Q: The target is 5-oxoprolinase subunit A from Actinomycetes: MDLNSDLGEGFGQWRLGDDEALLDVVTSANVACGFHAGDPSIMRRVCARAAESGVAVGAQVSYRDLAGFGRRFIDVEPAELTADVLYQLGALEAFARVAGSRVRYVKPHGALYNTIVAHEEQAAAVVQAVVEYDRDLPVLGLPGSAWLRLADEAGLTTVAEAFADREYTPQGTLVSRRLPGAVLHDADEIARRCVAMATGEPVTDVEGGLLRLSPESICVHGDTQGAVQIARRVREALTTAGVALAPFAA

The starting binder is a nanobody, numbered sequentially along its chain: EVQLVESGGGVVQPGRSLRLSCAASGFTVKYYEMHWVRQAPGKGLEWIGNIDFVGDAFYNPSLKSLVTISRDDSTNTLYLQMNSLRAEDTAIYYCARDNVFGPTDDILDGLDSWGKGTLVTVSS

A: All structures and binding effects here are computed predictions, not measurements.

Q: What does P103Y in the binder's CDR3 do to binding?

A: Improvement, as predicted. Proline only grazes target R71 and R177, whereas tyrosine rests against both and against target G110, probably filling unused space. Binder T104 gains a hydrogen bond to target R178, while binder F101 loses its backbone bond to R71. This design becomes the current lead.

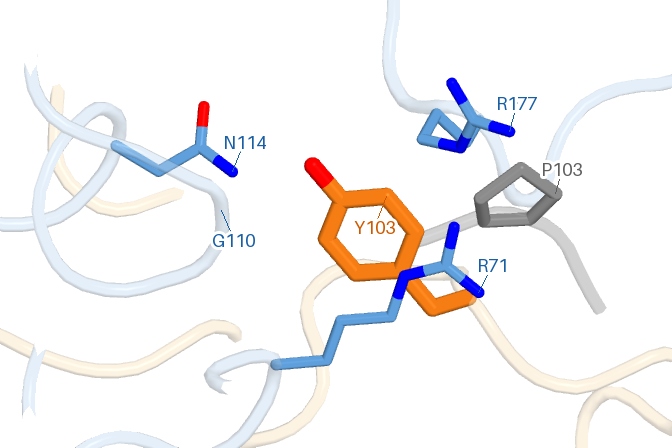
P103Y, with the old side chain gray, the new one orange, and target R71, G110, N114 and R177 blue. These views use one predicted model apiece and draw its polar contacts as dashes; the text goes by what most predictions agree on, which may be fewer bonds.

Q: What's the verdict on D98E with G102Y, both in CDR3?

A: Very unfavourable, with much weaker predicted binding. In the current lead, D98 forms a salt bridge with target R178, and G102 brushes target R177 and R178. The variant cannot be placed reliably, so contacts cannot show which mutation does the harm. Neither is kept.

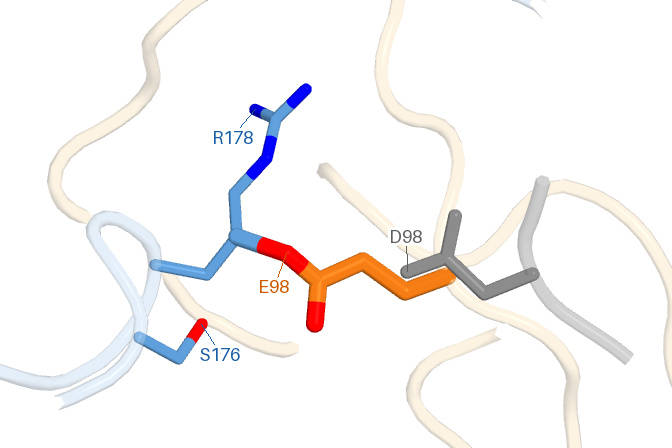
D98E beside target S176 and R178.

Q: Any binding benefit from F101D with I107V in the same loop?

A: None. The pair is a predicted liability and is dropped. F101 lies against target F73, A111 and N114; aspartate instead meets target R71 and G110, with a backbone hydrogen bond to R71. Valine preserves isoleucine's packing and backbone bond with target R178, so the missing ring is the likelier cause.

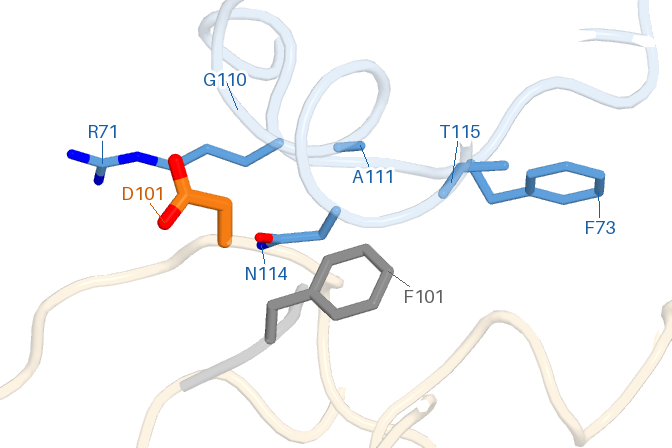
F101D among target R71, F73, G110, A111 and N114.

Q: How would you sum up the effect of Y31I in CDR1?

A: A steep decline in predicted binding. Tyrosine leans on target H119, and with isoleucine no dependable complex emerges. A branched side chain may be a poor substitute for a flat ring against histidine. Y31 stays.

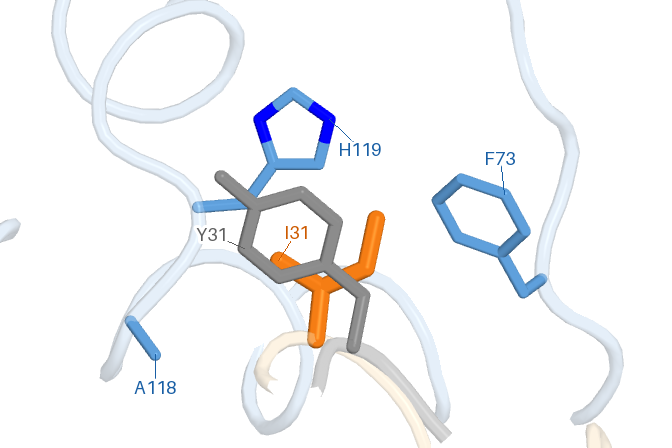
Y31I near target F73, A118 and H119.

Q: What's the verdict on G102F with G110R in the binder's CDR3?

A: Strongly unfavourable: modelled binding is far weaker. Both glycines skim target R178, and G102 also skims R177. The variant has no trustworthy binding geometry. Crowding, reduced loop flexibility or repulsion between arginines could each contribute, and both glycines are retained.

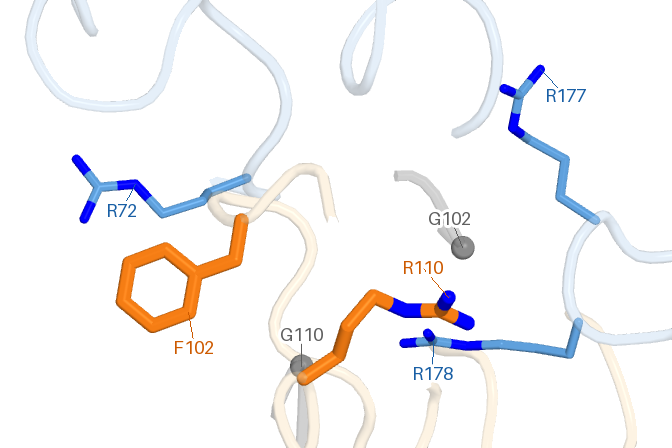
G102F and G110R laid onto the earlier design's pose, with target R72, R177 and R178.

Q: Any benefit from F53I in CDR2 with D106N in CDR3?

A: Yes, a predicted benefit. Position 53 shifts from target N114 and V117 to T115 and A118 on the same helix, which may suit the smaller hydrophobic group. Position 106 stays at the fringe of target R178, and binder E33 gains a salt bridge to that arginine. The credit cannot be divided, and both mutations enter the current lead.

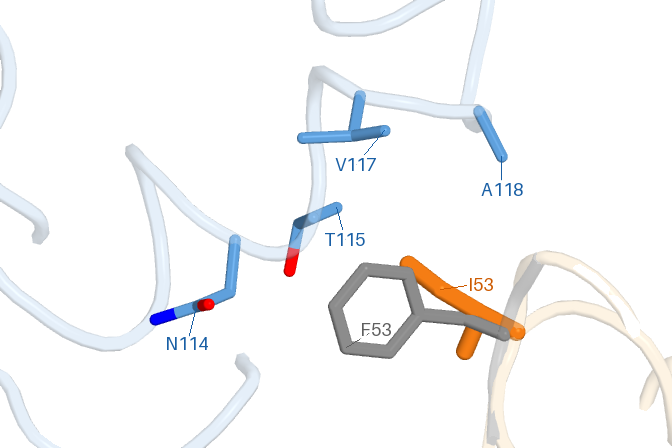
F53I beside target N114, T115, V117 and A118.

Q: What follows from D56N in CDR2 with I107V?

A: Improvement, by prediction. The direct contacts don't explain it: position 56 still hydrogen-bonds to target T173, and 107 holds target R178 as before. Elsewhere, binder W47 gains contact with R178 and binder N50 bonds to target S176, while the E33 salt bridge disappears. Both mutations join the current lead.

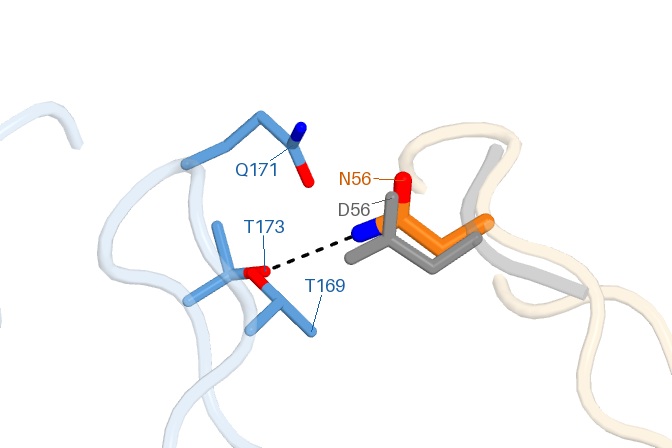
D56N near target T169, Q171 and T173.

Q: What's the verdict on A57T in CDR2 with F101D?

A: Very unfavourable, with far weaker binding expected. Position 57 has no consistent target contact either way. Aspartate at 101 hydrogen-bonds to target N114 and the R71 backbone but gives up the ring's contacts with target F73 and T115. Binder H35 and W47 also leave target R178, and N50 loses its bond to target S176. The current lead stands.

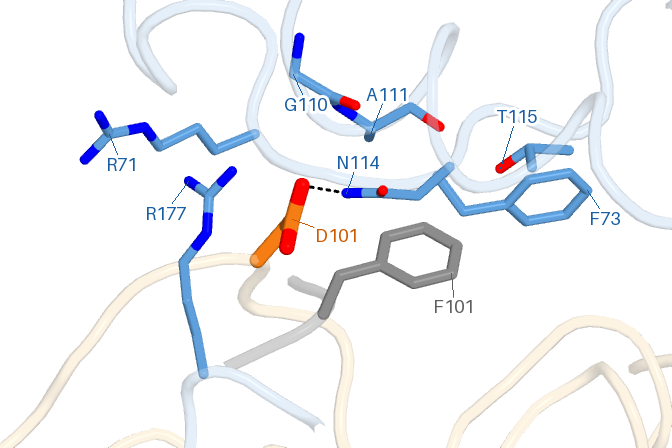
F101D with target R71, F73, A111, N114 and T115.

Q: Does binding gain anything from F58L in CDR2 with Y103T?

A: No, the pair is a predicted liability. F58 spans target T169, V175, S176 and L179, while leucine reaches only V175 and L179. In the current lead, Y103 lies against target R71, G110 and R177 and hydrogen-bonds to N114; threonine merely grazes the two arginines. Both smaller residues cover less surface, so either could be responsible. Neither is carried forward.

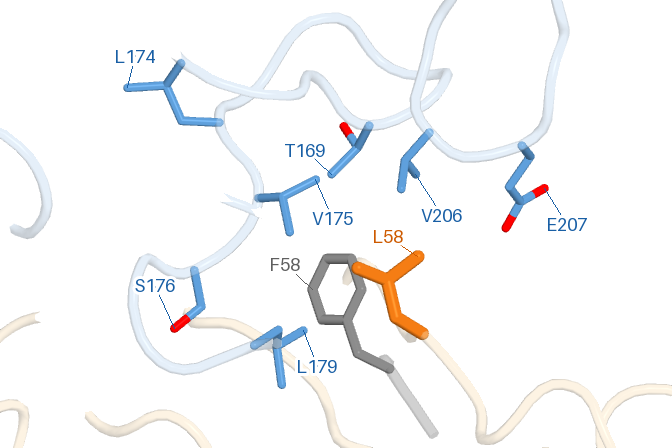
F58L near target T169, V175, S176 and L179.

Q: Describe the binding consequence of F58Y.

A: Decline, in the prediction. Tyrosine keeps target S176 and L179 but loses T169 and V175. Binder E33 regains its salt bridge to target R178, yet W47's contact and V107's backbone bond with that arginine go, as does N50's bond to S176. The added hydroxyl seems to fit this largely nonpolar patch poorly, and F58 stays.

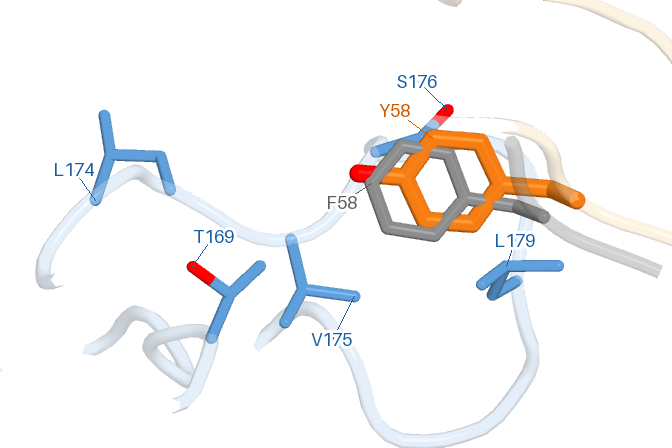
F58Y beside target T169, V175, S176 and L179.

Q: And the verdict on F58H?

A: Unfavourable, with weaker modelled binding. Of phenylalanine's partners, histidine retains only target L179, and binder N50 again loses its bond to target S176. A ring alone is apparently not enough; size and nonpolar character seem to matter too. The current lead is unchanged.

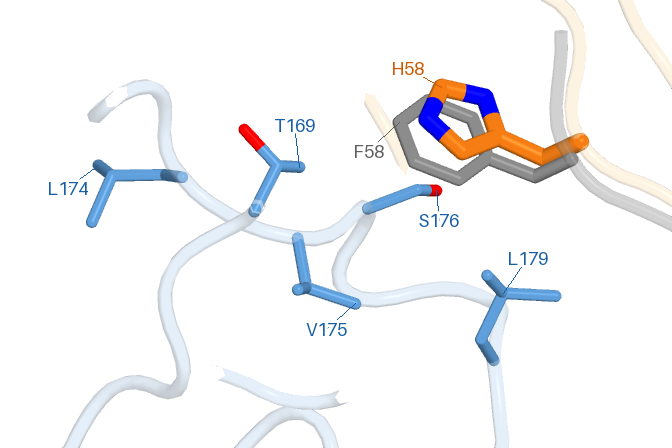
F58H with target T169, V175, S176 and L179.

Q: Any binding benefit from F101V with G102S?

A: None. Predicted binding weakens, so both are set aside. Valine touches target G68 and R71 instead of the F73, A111, N114 and T115 surface that phenylalanine covers, perhaps because it is too short to span it. Serine only brushes target R178. Binder H35, W47 and N50 lose contacts too, and the two mutations' effects cannot be separated.

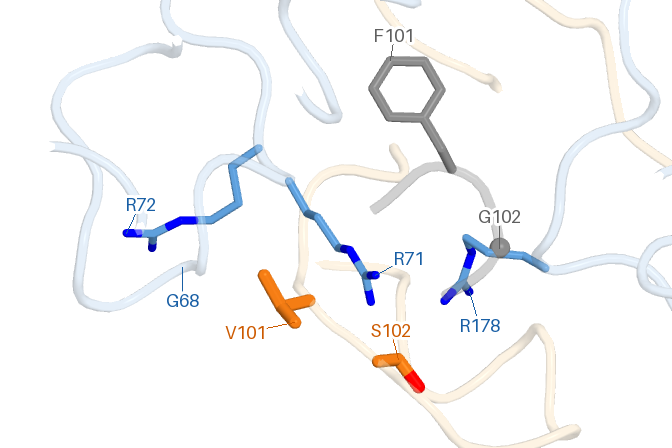
F101V and G102S, with the old binder laid onto the new pose, near target G68, R71, R72 and R178.

Q: Briefly, what does F101D do by itself?

A: It causes a large predicted decline. Aspartate hydrogen-bonds to target N114 and the R71 backbone but abandons F73, A111 and T115. Binder H35 and W47 again part from target R178, and N50 from target S176. This mutation alone is enough for the drop, suggesting that polar bonds cannot replace the ring's hydrophobic packing. F101 stays.

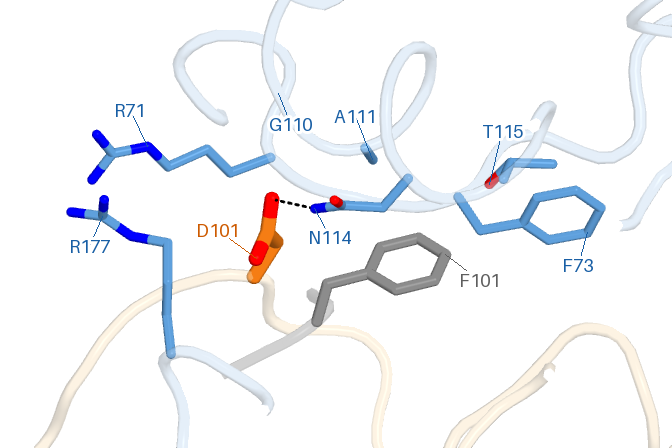
F101D amid target R71, F73, A111, N114 and T115.

Q: What's the verdict on E33T in CDR1 with Y103D?

A: Strongly unfavourable, with much weaker computed binding. Position 33 loses its faint contact with target S176. Aspartate at 103 forms a salt bridge with target R177 but forfeits tyrosine's packing and its bond to target N114. Binder F101 gains a backbone bond to target R71 and slips off T115. The new charge pair apparently cannot offset the combined losses, and neither mutation is kept.

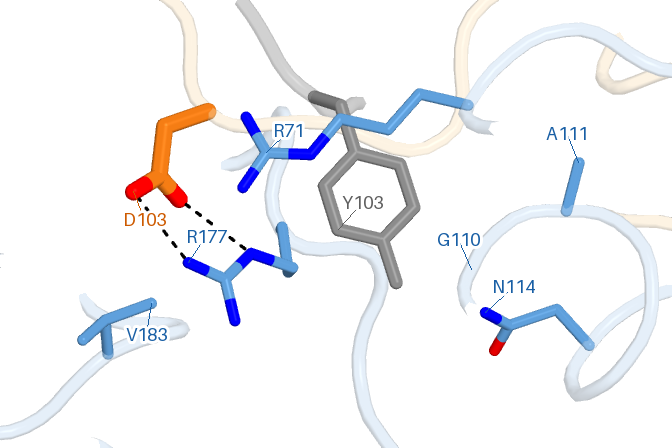
Y103D near target R71, G110, N114 and R177.

Q: Is there any benefit from F58N with Y103R?

A: None. They are a severe predicted liability, and the current lead holds. Together they remove the ring covering target T169, V175, S176 and L179 and the ring against target R71, G110 and R177. Arginine at 103 might also repel the target's arginines, but with no reliable model of the complex, that is conjecture.

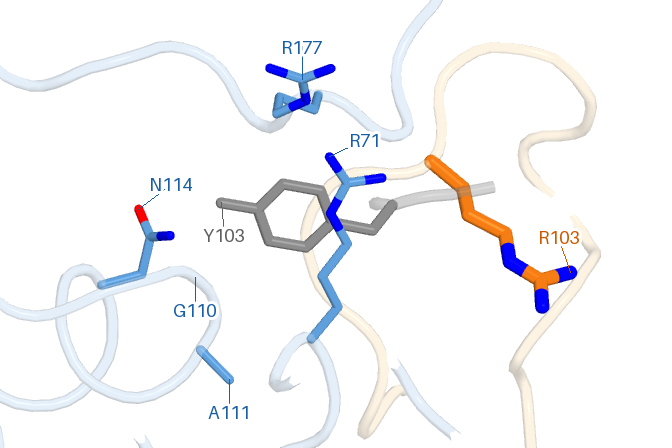
Y103R beside target R71, G110, N114 and R177.

Q: What is the binding consequence of V107S in CDR3?

A: None, essentially, in the prediction. Serine loses valine's packing against target R178 but keeps the backbone hydrogen bond. Isoleucine makes that bond too, so the main chain may matter more than the side chain here. The current lead keeps valine.

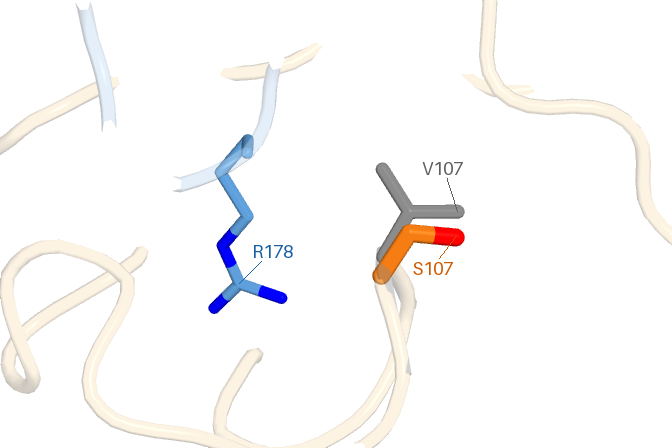
V107S next to target R178.

Q: Which design is best overall?

A: The one carrying F53I, D56N, P103Y, D106N and I107V. It is predicted to bind far better than the start, with moderate confidence in its modelled interface: EVQLVESGGGVVQPGRSLRLSCAASGFTVKYYEMHWVRQAPGKGLEWIGNIDIVGNAFYNPSLKSLVTISRDDSTNTLYLQMNSLRAEDTAIYYCARDNVFGYTDNVLDGLDSWGKGTLVTVSS

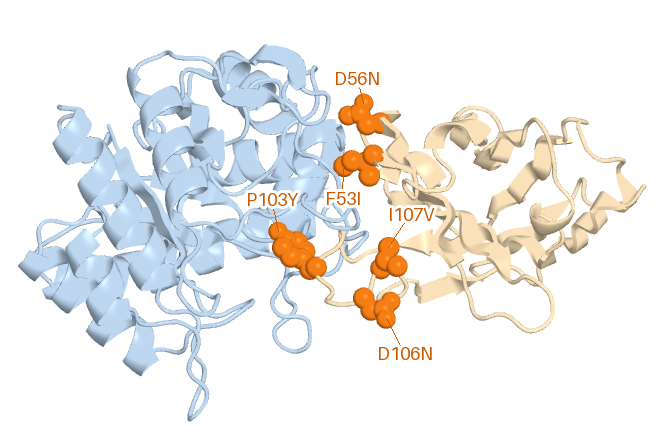
The whole final complex, with the target pale blue, the binder pale orange and the side chains that differ from the start as orange spheres.

Q: What does this target want from a binder?

A: The predictions favour aromatic side chains at key binder positions: phenylalanine at 101 against target F73 and the helix around A111, phenylalanine at 58 across target T169, V175, S176 and L179, tyrosine at 103 against target R71 and R177, and tyrosine at 31 beside target H119.

They also favour surrounding target R178 with binder D98's salt bridge, packing from H35 and W47, and backbone bonds from 107 and D109, with serine tolerated at 107. Binder N50 and N56 supply hydrogen bonds to target S176 and T173, and I53 meets the helix, though the mutations at 53, 56 and 106 are supported only as members of pairs.

They argue against aspartate at 101, isoleucine at 31 and more polar rings at 58. Small or charged residues at 103 and replacements for binder G102 also fare poorly, but always alongside another mutation, so those warnings are less certain.